# Editing an antibody Fv against a Methylobacterium DUF6894 protein

The target, a DUF6894 domain-containing protein from Methylobacterium (possibly just one domain of it): MPRYFFDIHDGEFLQDKDGLELANLSAARAEARRALTGLIGCCDEAKDAAHVRVDVRCEGGQRLLAATLLLVVEDIQAASLP

The starting Fv: VH: EVQLVESGGGLVQPGGSLRLSCAASGFTISSKYMHWVRQAPGKGLEWVASIRASSGSISYADSVKGRFTISADTSKNTAYLQMNSLRAEDTAVYYCARAELTLEHLKISQYFAYWGQGTLVTVSS VL: DIQMTQSPSSLSASVGDRVTITCRASQSVSSNFLAWYQQKPGKAPKLLIYSTNKLQSGVPSRFSGSRSGTDFTLTISSLQPEDFATYYCQQQVNRLPFTFGQGTKVELK

Predicted complex (target, then binder):
Amino acid sequence: MPRYFFDIHDGEFLQDKDGLELANLSAARAEARRALTGLIGCCDEAKDAAHVRVDVRCEGGQRLLAATLLLVVEDIQAASLP
Amino acid sequence: EVQLVESGGGLVQPGGSLRLSCAASGFTISSKYMHWVRQAPGKGLEWVASIRASSGSISYADSVKGRFTISADTSKNTAYLQMNSLRAEDTAVYYCARAELTLEHLKISQYFAYWGQGTLVTVSS
Amino acid sequence: DIQMTQSPSSLSASVGDRVTITCRASQSVSSNFLAWYQQKPGKAPKLLIYSTNKLQSGVPSRFSGSRSGTDFTLTISSLQPEDFATYYCQQQVNRLPFTFGQGTKVELK
Repeated sequence: MPRYFFDIHDGEFLQDKDGLELANLSAARAEARRALTGLIGCCDEAKDAAHVRVDVRCEGGQRLLAATLLLVVEDIQAASLP
Repeated sequence: EVQLVESGGGLVQPGGSLRLSCAASGFTISSKYMHWVRQAPGKGLEWVASIRASSGSISYADSVKGRFTISADTSKNTAYLQMNSLRAEDTAVYYCARAELTLEHLKISQYFAYWGQGTLVTVSS
Repeated sequence: DIQMTQSPSSLSASVGDRVTITCRASQSVSSNFLAWYQQKPGKAPKLLIYSTNKLQSGVPSRFSGSRSGTDFTLTISSLQPEDFATYYCQQQVNRLPFTFGQGTKVELK
């Protein structure tokens, strides 16, 4: 099975040196999506913005796709509560 | 040289407030996860709070939520811990720490490679 | 939340002894994200090992780490006088809370 590498940009660059053997690029795409949701975390109560990117590379080092998750929480000035 | 210097500890009465500072040198704090870790006398280590100023990421331990506020002033390269509604159980040496990140199998972990010397906070009548 | 339980709570050993400290996770964890710290009295903790078995720069090679299931182990192959200290494990994954073990005090006999 091909080996894919998942580099992470979360304000800092983290290179994946281990990689993961996956059947194909479609499987790597699915893993990148799953990783993004885990990296954001549902329990970070203070977070109003997040920008996390995963770059998928093949064993030869070439970048194949990038997945980005953007979270933005904006206060919308509600009318004064009745 | 990476250095972290805490200040602002002291004696305070229950219900009081205190602000700790962590002055960093040898690196720019904005892109790093900065943490407060405390140690009550004769006890183990307890993580308190973290901040990454560049991303606005902030987290607190349950024991301090609603009472403590972590912040950073990137122009002064300094992290802060504002401690309100202090209790006797908050008595501890408070360490500032900078985390390094490691990546394994699409997950990230933080570990504390750099520590300050600590500052003592005593909450007593 | 995952709890980390260290054993033993304390031990006495002689110079040259092999010392083993265990940190057990309360639940199975899928990652090797465990760090070990050394703390001497009146001093800040010092990182020894990260990612289960990776030695921090400047740490003597007599320190090593390993894992078996939910048990993570710190080993000192030949205890030296300067190794008298308290040792803590720490786990953290993604955005989950940081968890420390309660500590293991190594007393030089």

The site combined acidic loops, which carried the target's D10, E12, D16, D18 and D44, with a greasy patch formed by strand residues F6 and I8, loop residue L14 and helix residues A35 and L39. In the starting model, CDR-H3 laid VH L101, L103, L106 and I108 across this patch and its rim. VH R52 formed a salt bridge with D10, and VL R95 bridged to D10 and D44.

Every structure and outcome here was computed, and none was measured. Binder residues carry a VH or VL label and target residues have none. Numbering is sequential along each chain, not by an antibody scheme.

## The heavy-chain loops and the acidic edge

Variant 1 made the edits VH S54A and VH L101R, and it ranked better than the start. VH L101, in CDR-H3, had rested against E12 and L14. Arginine kept the L14 contact and added salt bridges to D10 and E12, as suits a greasy stalk with a positive tip. In CDR-H2, VH A54 gained a backbone hydrogen bond to K47. The pose also shifted, pairing the backbone of VH S55 with K47 and that of VH I58 with D44 and E45, while VL R95 lost its bridge to D44. Neither edit could take sole credit, and both went into the current lead.

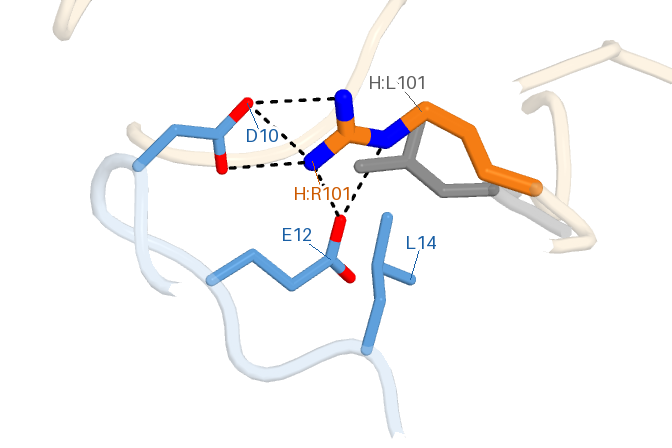
VH L101R beside D10, E12 and L14, with the old side chain in gray, the new one in orange and the target's residues in blue. In every panel, a dashed line is a polar contact in that particular model; the text follows the consensus of the predictions, so the two can differ.

Variant 2 combined VH I58N with VH R101V, which was predicted to diminish binding sharply. No reliable pose emerged, so only the old contacts offered clues. Valine could not replace the salt bridges of VH R101, and asparagine may have disturbed the way VH I58 lay against E45. The current lead stayed.

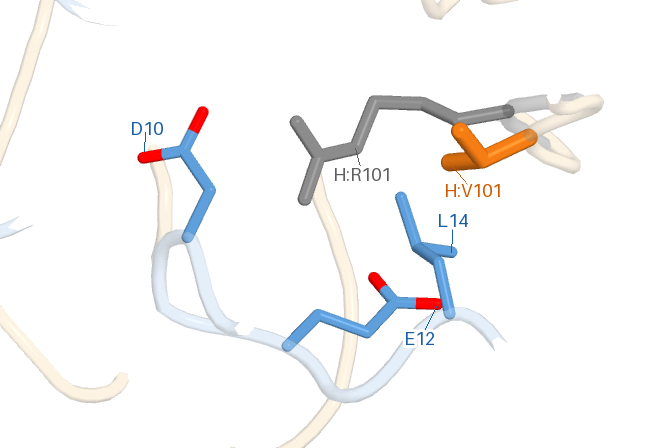
VH R101V with target residues D10, E12 and L14.

Variant 3, VH S31R with VH I108Y, ranked worse and was dropped. In CDR-H1, VH S31 had only grazed G11 and E12, and arginine added a hydrogen bond to the G11 backbone. In CDR-H3, VH I108 had nestled against I8, L14 and L39, but tyrosine lost I8. A flat, polar-tipped ring may have fitted this spot less well than a branched aliphatic side chain.

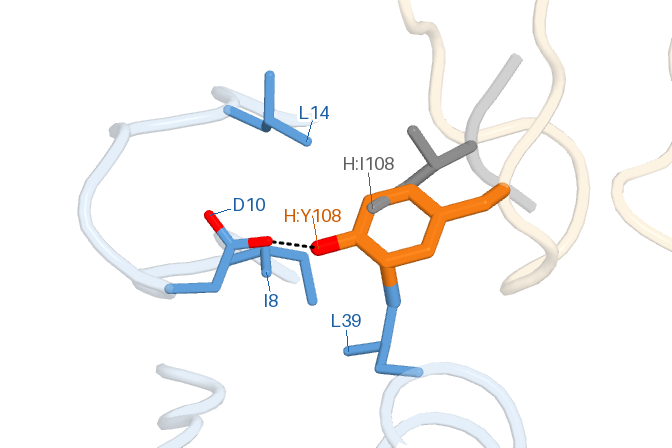
VH I108Y among I8, D10, L14 and L39.

Variant 4 introduced VH S55R and VH E104S, a pair expected to help. VH R55 traded the serine's backbone bond with K47 for hydrogen bonds to the backbones of D10 and H51, and it leaned on D10. VH E104 had hovered near D18, acid beside acid, whereas serine hydrogen-bonded to it. Both edits made the binder's charge more positive, which plausibly suited this acidic surface. They were carried forward together.

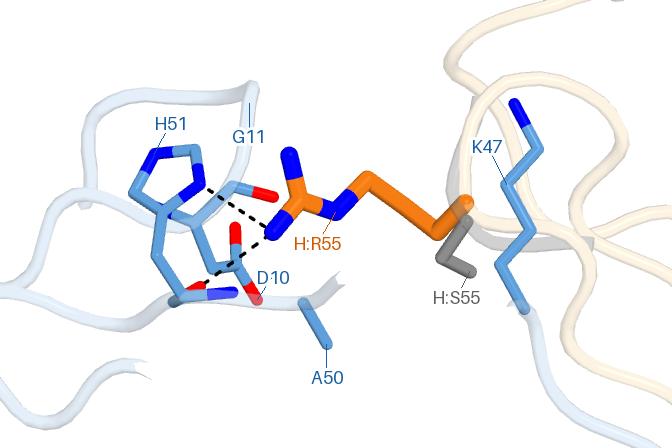
VH S55R with D10, G11, K47, A50 and H51.

## The hydrophobic patch and the CDR-H2 turn

Variant 5 paired VH L106R with VH I108D and ranked far worse than the current lead. VH L106 had sat against F6, E31 and A35. Arginine kept F6, reached L20 and the G19 backbone, and formed a salt bridge with E31, but it left A35. VH D108 lost L39 and merely brushed L14, and VH S104 lost its bond to D18. Putting charges onto a hydrophobic surface probably cost more than the new polar contacts returned, and the pair was discarded.

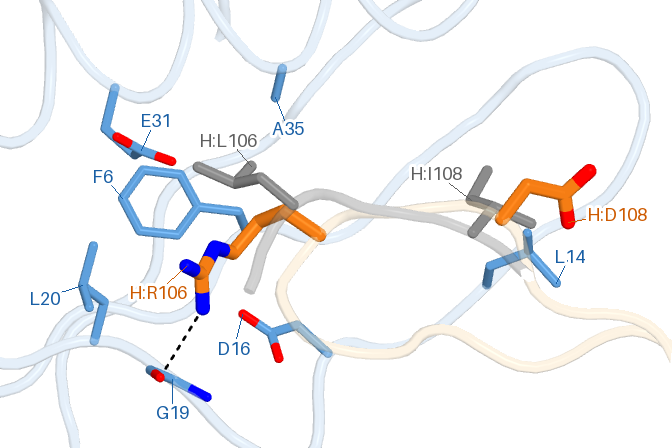
VH L106R and VH I108D with F6, L14, D16, G19, L20, E31 and A35.

Variant 6 carried VH G56D and VH R101S, predicted to be highly damaging. Serine still touched L14, but the salt bridges to D10 and E12 vanished, as did one between VH K32 and E12. VH G56 had skimmed E45, A46 and K47, and aspartate made no firmer contact. Losing charge pairs while adding an acid near an acidic loop was a likely explanation. Neither edit was kept.

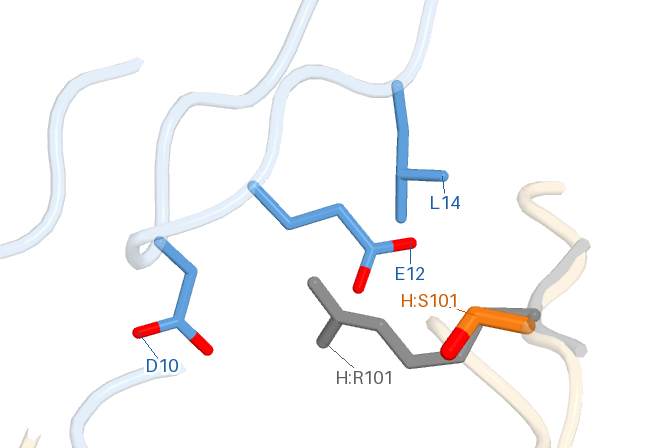
VH R101S next to D10, E12 and L14.

Variant 7, VH G56S plus VH L106F, was expected to hurt a great deal. The contacts did not show why: phenylalanine met the same F6, E31 and A35 as leucine, and VH S56 settled against K47. The ring may have been too bulky, or CDR-H2 may have relied on the backbone freedom of glycine. The current lead kept both original residues.

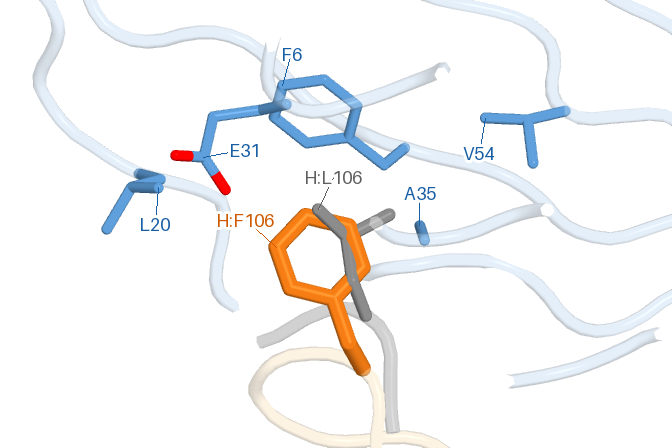
VH L106F with F6, L20, E31, A35 and V54.

Variant 8 brought in VH H105T and VH L106W, and it ranked much worse. Threonine gave up the histidine's contact with L20. Tryptophan retained F6, E31 and A35 and even hydrogen-bonded to E31. All the replacements for VH L106 had been larger and had fared badly, which suggested limited room, although each came with a second edit. This pair was also set aside.

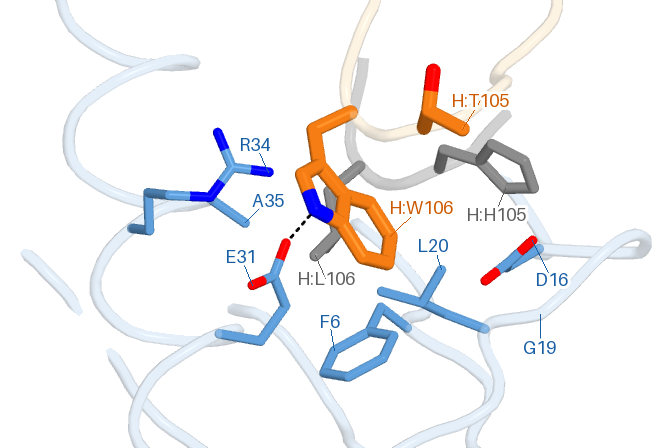
VH L106W and VH H105T with F6, D16, G19, L20, E31, R34 and A35.

## CDR-H2 and the region around D10

Variant 9 made VH A53G and VH I58L, and the pair was predicted to be tolerated, ranking about level. Glycine lost a faint contact with K47. Leucine lost the backbone bonds to D44 and E45 and only grazed D44. VH S57 gained a hydrogen bond to K47, while VH R55 lost those to D10 and H51. These hydrogen bonds therefore seemed dispensable or replaceable. With no gain, the current lead was unchanged.

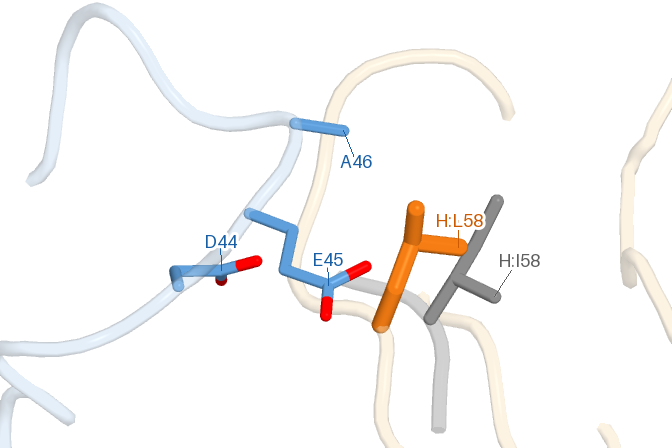
VH I58L beside D44, E45 and A46.

Variant 10 joined VH A53Q to VH R101Y and was predicted to diminish binding greatly. The complex could not be placed with confidence, leaving no new contacts to read. Tyrosine lacked the charge that had paired with D10 and E12, and glutamine added bulk where alanine had only brushed K47. Both were left behind.

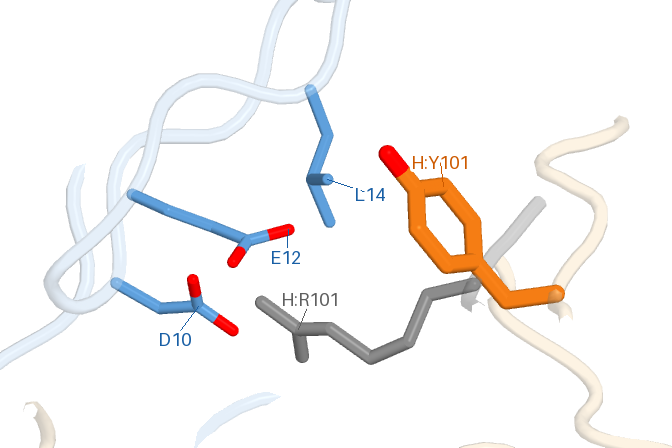
VH R101Y with D10, E12 and L14.

Variant 11 applied VH R55S and VH R101L, restoring two starting residues, and ranked far worse. VH S55 lost the bonds to D10 and H51 and made only light contact with K47. VH L101 kept L14 without either salt bridge, and VH R52 also lost its bridge to D10. Touching L14 was apparently no substitute for engaging the acids, so both arginines stayed.

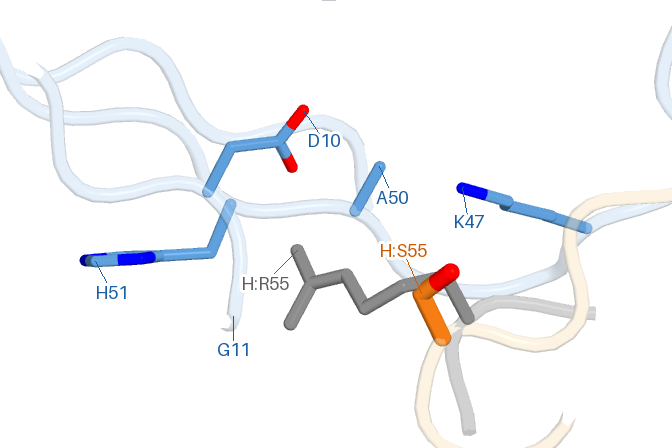
VH R55S with D10, G11, K47, A50 and H51.

## The stretch from D10 to D18

Variant 12 consisted of VH R52N and VH L103A, which were predicted to boost binding. The edited residues themselves lost contacts. VH N52 gave up the salt bridge and hydrogen bond to D10, and VH A103 kept L14 but left I8 and D16. The gains came elsewhere: VH R55 took up a salt bridge with D10, VH L106 reached V54, and VL K54 in CDR-L2 paired with D18. VH K32 lost its bridge to E12, and VH R55 its bond to H51. Smaller side chains may have eased crowding and let their neighbours settle. Both edits entered the current lead.

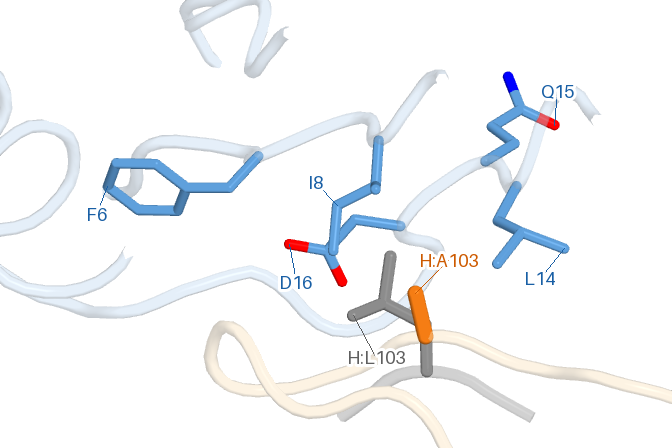
VH L103A with F6, I8, L14, Q15 and D16.

Variant 13, VH S104R with VH I108G, was expected to hurt severely and yielded no dependable pose. Glycine removed the side chain that had covered I8, L14 and L39. Arginine might have seemed a natural partner for D18, but it was much larger than the serine that had bonded there. The two effects could not be separated, and neither edit survived.

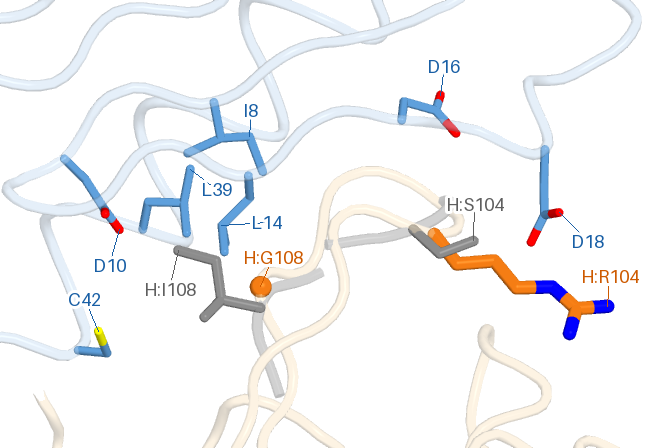
VH I108G and VH S104R with I8, D10, L14, D16, D18, L39 and C42.

Variant 14 used VH R55Y and VH Q110F, and it ranked worse. Tyrosine lay against G11 and H51 but lost the salt bridge and hydrogen bond to D10, although VH K32 regained E12. VH position 110 had no lasting contact as either residue, making the lost grip on D10 the likelier cause. The current lead stood.

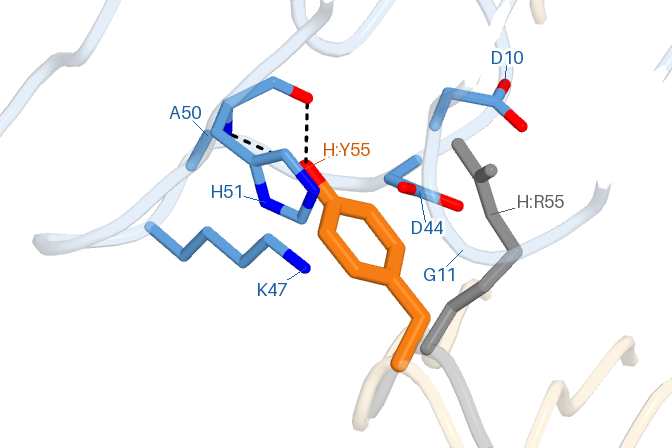
VH R55Y with D10, G11, D44, K47, A50 and H51, the old binder laid onto the new pose.

Variant 15 combined VH S104N with VL N94K and was predicted to be damaging. Asparagine hydrogen-bonded to D18 as serine had, and VL position 94 in CDR-L3 held no stable contact before or after. The contacts left this decline unexplained, and the edits were not adopted.

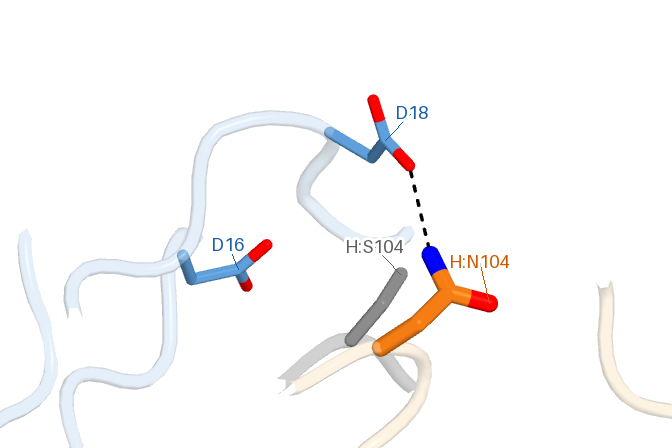
VH S104N near D16 and D18.

## The whole interface

Variant 12 was the best design overall, ranking far better than the start with a confidently predicted interface. It carried VH R52N, S54A, S55R, L101R, L103A and E104S, with VL unchanged.

Its sequence: VH: EVQLVESGGGLVQPGGSLRLSCAASGFTISSKYMHWVRQAPGKGLEWVASINAARGSISYADSVKGRFTISADTSKNTAYLQMNSLRAEDTAVYYCARAERTASHLKISQYFAYWGQGTLVTVSS VL: DIQMTQSPSSLSASVGDRVTITCRASQSVSSNFLAWYQQKPGKAPKLLIYSTNKLQSGVPSRFSGSRSGTDFTLTISSLQPEDFATYYCQQQVNRLPFTFGQGTKVELK

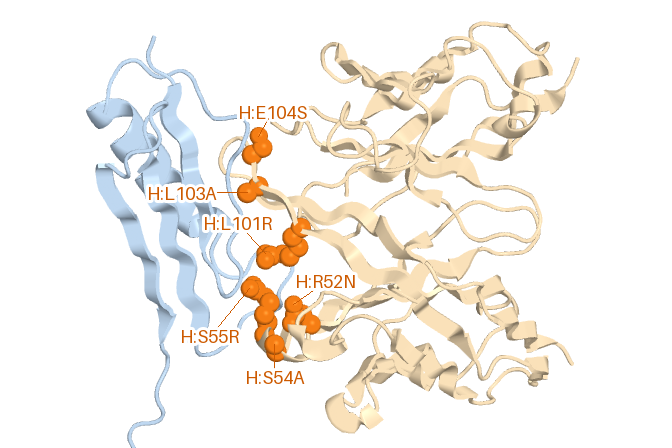
The final complex, with the target in pale blue, the binder in pale orange and the side chains that differ from the start as orange spheres.

Because the edits came in pairs, preferences at single positions remained inferences. The predictions favored positive charge facing the target's acids: arginine at VH 101 for D10 and E12, arginine at VH 55 for D10, and the existing VL K54 for D18. Over the hydrophobic patch they favored medium aliphatic side chains, with VH L106 on F6, E31, A35 and V54, and VH I108 on I8, L14 and L39. Nearby, the best model had a small alanine at VH 103 against L14, a small hydrogen-bonding serine at VH 104 against D18, and VH H105 on L20.

The predictions argued against removing the arginine at VH 55 or 101, putting rings or charges at VH 106 or 108, stripping VH 108 down to glycine, and, less clearly, replacing VH G56. They favored well-placed charges around a snug aliphatic core over simply adding contacts.